Substitutions in a minibinder against a STAS domain-containing protein

The target was a STAS domain-containing protein from Polyangiaceae.

Target sequence: MSALELPALEVPDLSVEATCHGEVVELRLSGTADMRVSEALERVLSRVHEEAQRSEVKQVRVDLRALEFMNSSCLKSFVTWIGNARDVSEKHRYSIHFISRSEILWQRRSLHALRCFAVDLISVEC

Starting binder sequence: MSEIDIIKEMVENKANSPERVKGVIELLQMFMEDDDIDEEEYIKLKKLLNKARRKLARLEAEEAKKQ

In silico complex, binder last:
Amino acid sequence: MSALELPALEVPDLSVEATCHGEVVELRLSGTADMRVSEALERVLSRVHEEAQRSEVKQVRVDLRALEFMNSSCLKSFVTWIGNARDVSEKHRYSIHFISRSEILWQRRSLHALRCFAVDLISVEC
Amino acid sequence: MSEIDIIKEMVENKANSPERVKGVIELLQMFMEDDDIDEEEYIKLKKLLNKARRKLARLEAEEAKKQ
């Protein structure tokens, strides 16, 4: 299968890299996700959603280990993305797997809340 | 669909265990902690938070009766 047309984001405060390995898309976030980048992050997540659901992708892995901070506006973008992913028909549905550093309190707090939100869709690895 | 609409659906229809409602409450609290939140959004979130807290209390009481 040819590579998906995956988005990328590279701004001074935030980098998002997307790669595809078979049926898995990997997103790697690094830096700081604050108000200034929240709209761009939302567009990246929306594009990942569009590409994943129209393809044979079964899982999107989100690597947060290099993400130092995320504000509530960016967290809202993840809630929107997860809500959209949950609404996808079973045929096209993919799971979302977060990779986190458990010593980072905001990650632990946010991921616990997101997992409770969509328990069948979301898994977390520390 | 907006994140508010998604959360409202969870509170009203889909979060049917104490654990899931606690997660929704935590999300709402994190959104309300935003320094840049405007008054209209704060009021909307507060109403949902109060509704979620009432739902949590009801669900926990129902679980206690089963114990």

All structures and outcomes described here were predicted by models, and none was checked by experiment.

1. The starting binder was the first template, the design that a variant had to beat. E19Q removed the charge from its Glu19, a helix 2 residue resting against target Cys116. The substitution was predicted to be neutral and was not kept. Gln19 made the same contact, suggesting that the charge mattered little.

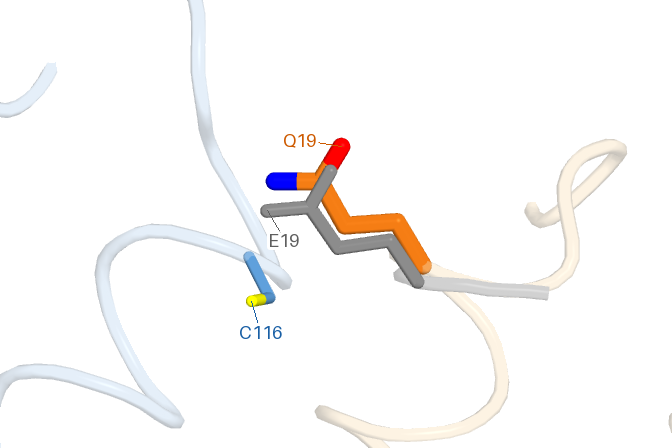
E19Q, with the old side chain in gray, the new one in orange and target Cys116 in blue. In every panel, a dashed line is a polar contact in that particular model; the text counts only contacts that most of the models share.

2. M30N and D34L came together. In helix 2, Met30 lay against target Leu75, Arg109 and Ser110, while loop residue Asp34 hydrogen-bonded to target Ser72. Predicted affinity was far lower, and the template stood. The variant could not be placed reliably; losing either the packing or the hydrogen bond might have been responsible.

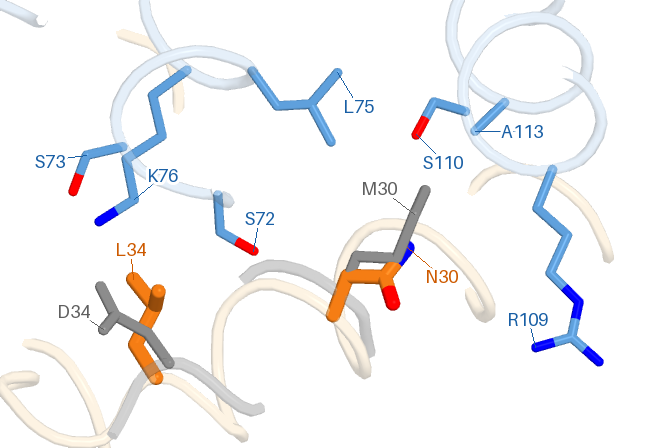
M30N and D34L, with target residues including Ser72, Leu75, Arg109 and Ser110.

3. E26F and M30D replaced Met30 and its helix neighbor Glu26, which touched target Ala113 and formed a salt bridge with target Arg109. Computed binding held level, so the template stayed. Phe26 covered the same residues without the bridge, Asp30 hydrogen-bonded to target Ser72, and binder Asp34 switched its polar contacts to target Ser73 and Lys76. These new interactions may have offset the losses.

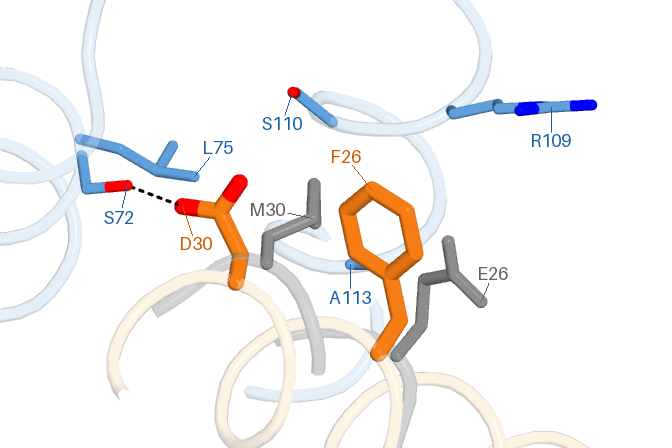
E26F and M30D beside target Ser72, Leu75, Arg109, Ser110 and Ala113.

4. L27Q and Q29S both altered helix 2. Leu27 nestled among target Val79, Ala113, Leu114 and Phe117, whereas Gln29 only grazed target Arg109. The pair came out far behind in the prediction and was dropped. No dependable binding arrangement emerged. A polar amide facing that hydrophobic patch was the likelier cause, though neither substitution was tried alone.

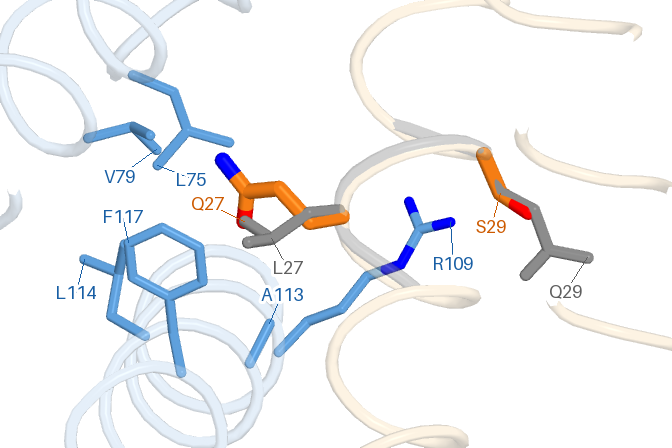
L27Q and Q29S superimposed on the template's pose, near target Val79, Arg109, Ala113, Leu114 and Phe117.

5. G23A added a methyl group in helix 2, where Gly23 scarcely reached target Ala113 and Cys116. Predicted affinity was about the same, and glycine stayed. Ala23 did pack against both residues, so extra contact alone was apparently not enough.

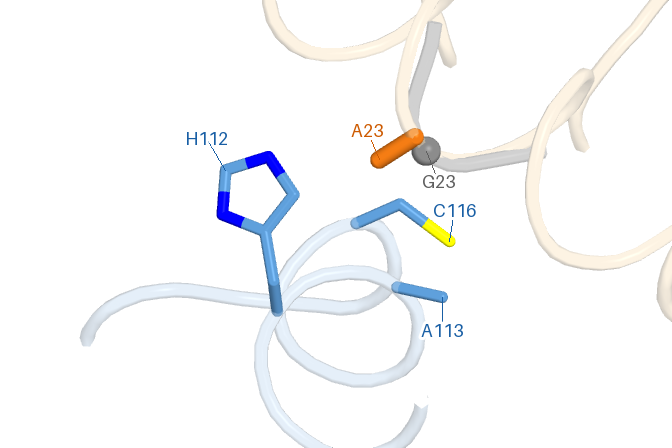
G23A facing target His112, Ala113 and Cys116.

6. This round combined R20Y and M30V in helix 2. Arg20 sat near the like charge of target Arg86, and Met30 spanned target Leu75, Arg109 and Ser110. Computed binding went down sharply, and both were discarded. Tyr20 met target Val119, while Val30 reached only Arg109. Valine may have lost packing without aspartate's polar compensation, but tyrosine could also have contributed.

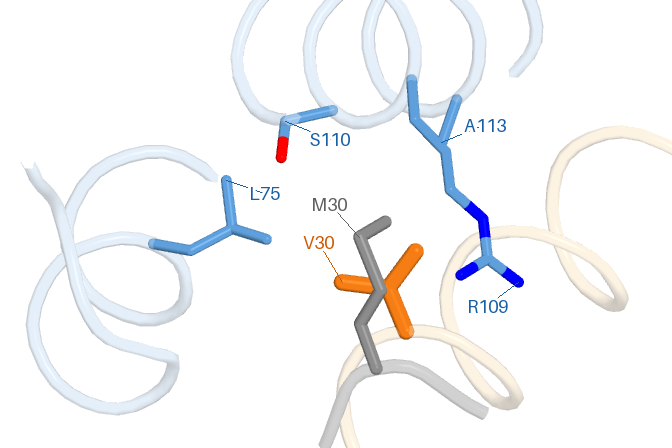
M30V with target Leu75, Arg109, Ser110 and Ala113.

7. G23A returned alongside F31M, which replaced a helix 2 ring lying against target Leu75, Lys76 and Val79. The variant was far inferior by the score and was set aside. Met31 retained only Lys76, and Ala23 touched target Cys116. Since G23A alone had been neutral, losing the broad aromatic surface was the probable cause.

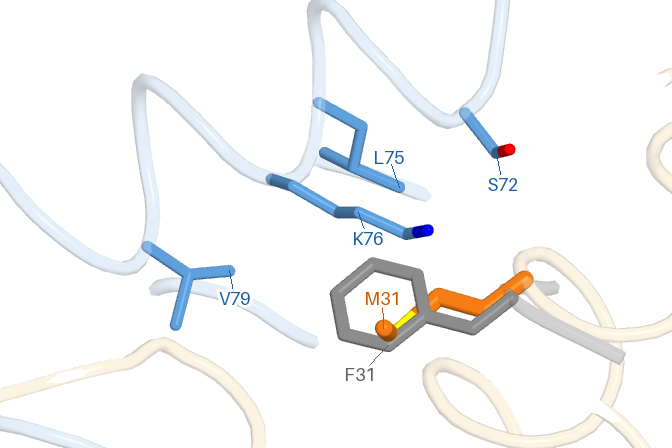
F31M beside target Ser72, Leu75, Lys76 and Val79.

8. I6V and R20Q followed. Ile6 in helix 1 contacted target Thr80, Gly83 and Phe117, and Arg20 lay near target Arg86. Predicted affinity was higher, and this variant became the template. Val6 exchanged the Thr80 contact for target Val79, Gln20 brushed target Cys116 and Val119, and binder Lys14 settled against Arg86. Relief of charge repulsion was plausible, as was a better fit for valine; the round did not separate them.

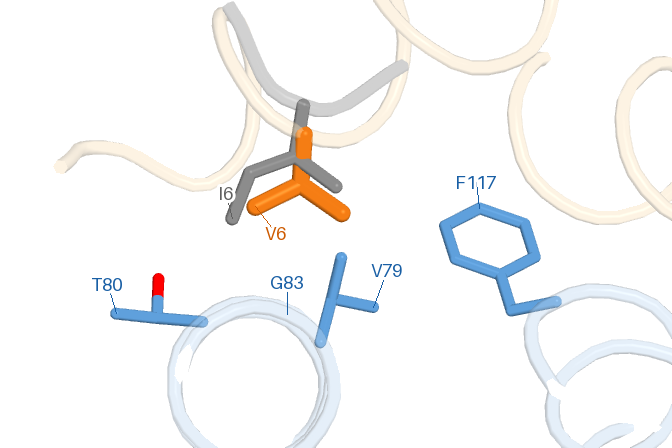
I6V with target Val79, Thr80, Gly83 and Phe117.

9. K14M was paired with G23A. Lys14 in helix 1 leaned on target Arg86 and formed a salt bridge with target Asp87. The pair was predicted to be strongly deleterious and was not adopted. Met14 touched target Arg86 and Phe117, and Ala23 met target Ala113 and Cys116. Losing the Asp87 bridge may have outweighed this packing, although the bridge from binder Glu33 to target Arg109 also disappeared.

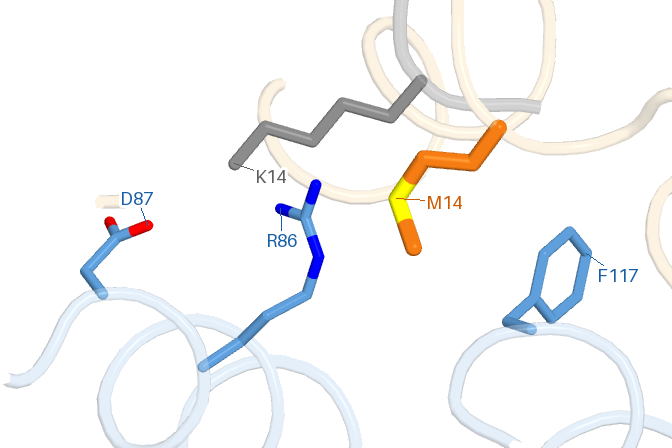
K14M near target Arg86, Asp87 and Phe117.

10. F31H changed only Phe31, which in this template contacted target Leu75 and Lys76. Computed binding went down steeply, so phenylalanine remained. The variant had no reliably modelled position on the target. Histidine is aromatic but smaller and more polar; together with round 7, this suggested a need for a large hydrophobic ring.

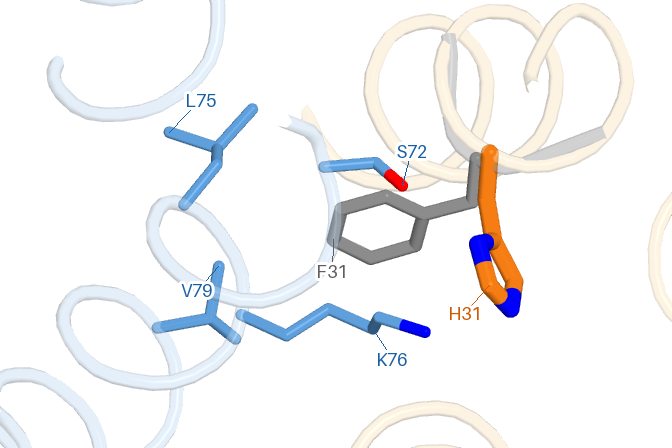
F31H with target Ser72, Leu75, Lys76 and Val79.

11. E3I and M10A altered helix 1. Glu3 lay along target Lys76 and Val79, with a backbone hydrogen bond to target Thr80, and Met10 touched target Phe117. The variant came out about even in the prediction, leaving the template unchanged. Ile3 and Ala10 kept those packing partners without the hydrogen bond, so neither original side chain appeared essential.

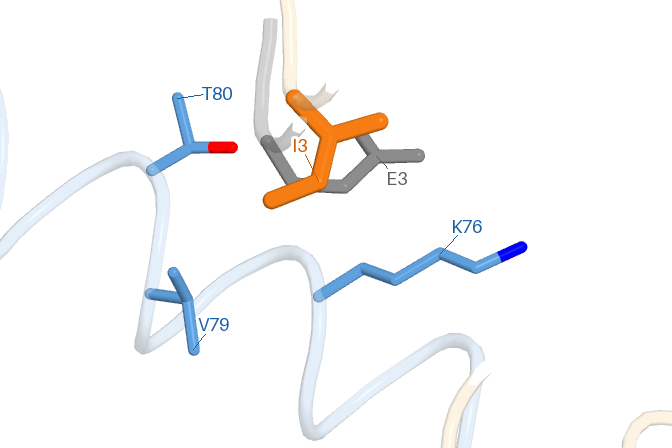
E3I beside target Lys76, Val79 and Thr80.

12. E3K and E26F replaced two binder acids, Glu3 beside target Lys76 and Glu26 bridged to target Arg109. Predicted affinity was much lower, and neither was retained. Lys3 brought a positive charge close to Lys76, Phe26 lay on target Arg109 and Ala113, and binder Lys14 lost its salt bridge. Repulsion at position 3 seemed the likelier cause, since E26F had been tolerated in round 3, albeit with a different partner.

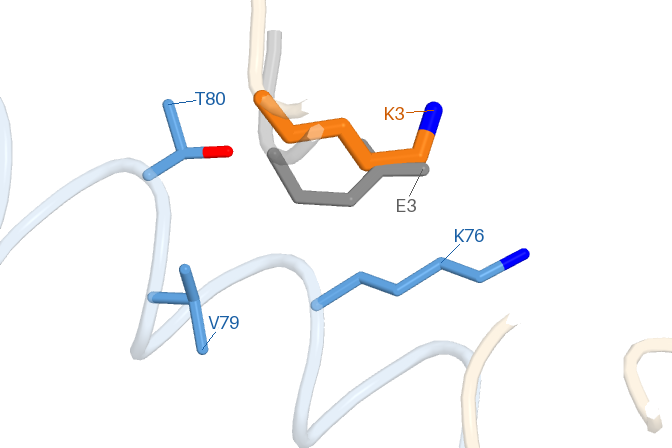
E3K beside target Lys76, Val79 and Thr80.

13. E33G removed a helix 2 side chain that formed a salt bridge with target Arg109. By the score, the variant was comparable to the template, which stayed. Gly33 made no lasting contact. The bridge seemed dispensable, perhaps because binder Glu26 still paired with that arginine.

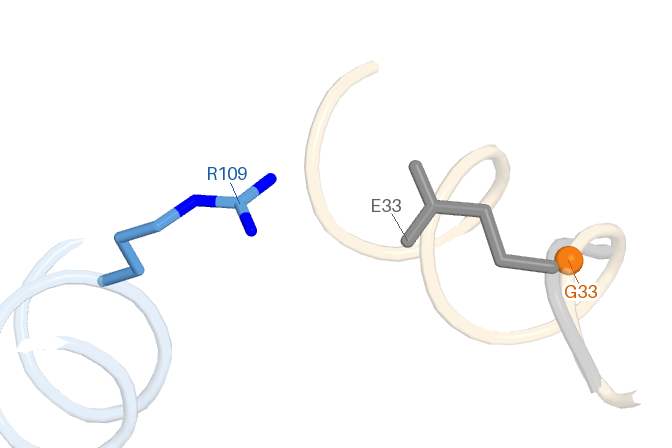
E33G near target Arg109.

14. V24A shortened Val24, a helix 2 residue touching target Phe117. It came out ahead in the prediction and became the template. Ala24 still touched Phe117, while binder Ile7, Glu19 and Glu26 gained contacts with target Val79, Cys116 and Ala113, respectively. Some packing was lost elsewhere, but the small, helix-favoring alanine may have let the helices seat better.

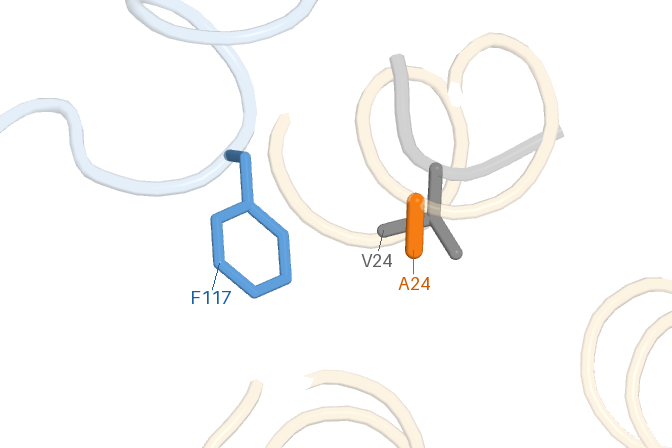
V24A against target Phe117.

15. D36G replaced Asp36, a loop residue with no persistent target contact in this template. Computed binding hardly moved, and aspartate was retained. Gly36 did not engage the target either, which probably explained the indifference.

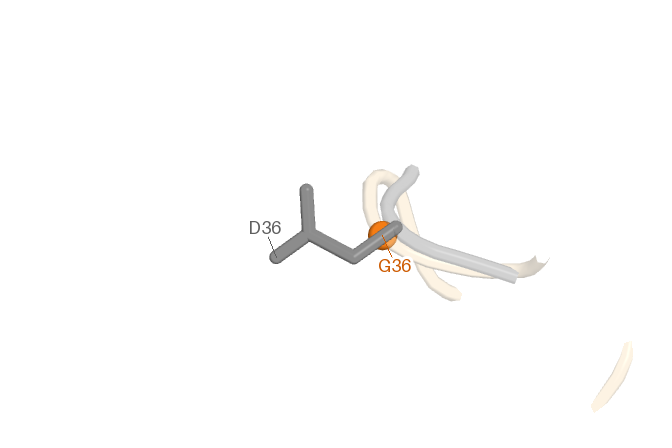
D36G, with no target residue near enough to be drawn.

16. E3Y put a ring in place of Glu3, which still contacted target Lys76, Val79 and Thr80. It was predicted to be neutral and was not carried forward. Tyr3 preserved both the packing and the backbone hydrogen bond, again suggesting that a negative charge was unnecessary here.

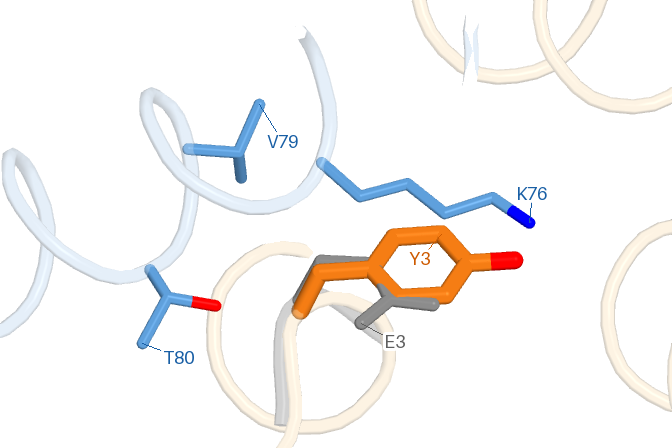
E3Y beside target Lys76, Val79 and Thr80.

The best design was the template from round 14, carrying I6V, R20Q and V24A. It was far superior to the starting binder by the score, and its interface was modelled with confidence.

Final binder sequence: MSEIDVIKEMVENKANSPEQVKGAIELLQMFMEDDDIDEEEYIKLKKLLNKARRKLARLEAEEAKKQ

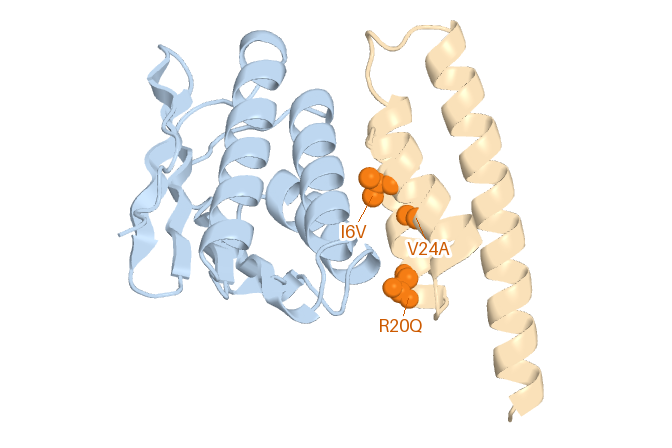
The final complex, with the target in pale blue, the binder in pale orange and the I6V, R20Q and V24A side chains as orange spheres.

The predictions favored a binder whose first two helices covered target Leu75, Val79, Ala113, Leu114 and Phe117 with hydrophobic side chains. Binder Leu27 and the Phe31 ring appeared central, supported by Val6, Ile7, Met10 and a small alanine at position 24. Met30 supplied long-reaching packing; among its replacements, all made in pairs, only aspartate with its new hydrogen bonds was tolerated.

Around this core, the favored design paired binder Lys14 with target Asp87, binder Glu26 with target Arg109, binder Glu41 with target Lys76 and binder Asp34 with target Ser72, and it had an uncharged glutamine at position 20. Binder positions 19, 23, 33 and 36 tolerated the single substitutions tried, and position 3 accepted isoleucine or tyrosine. The predictions argued against methionine or histidine at position 31 and, less certainly because the evidence came from pairs, against a polar residue at 27, losing the lysine at 14, or placing a positive charge beside target Lys76.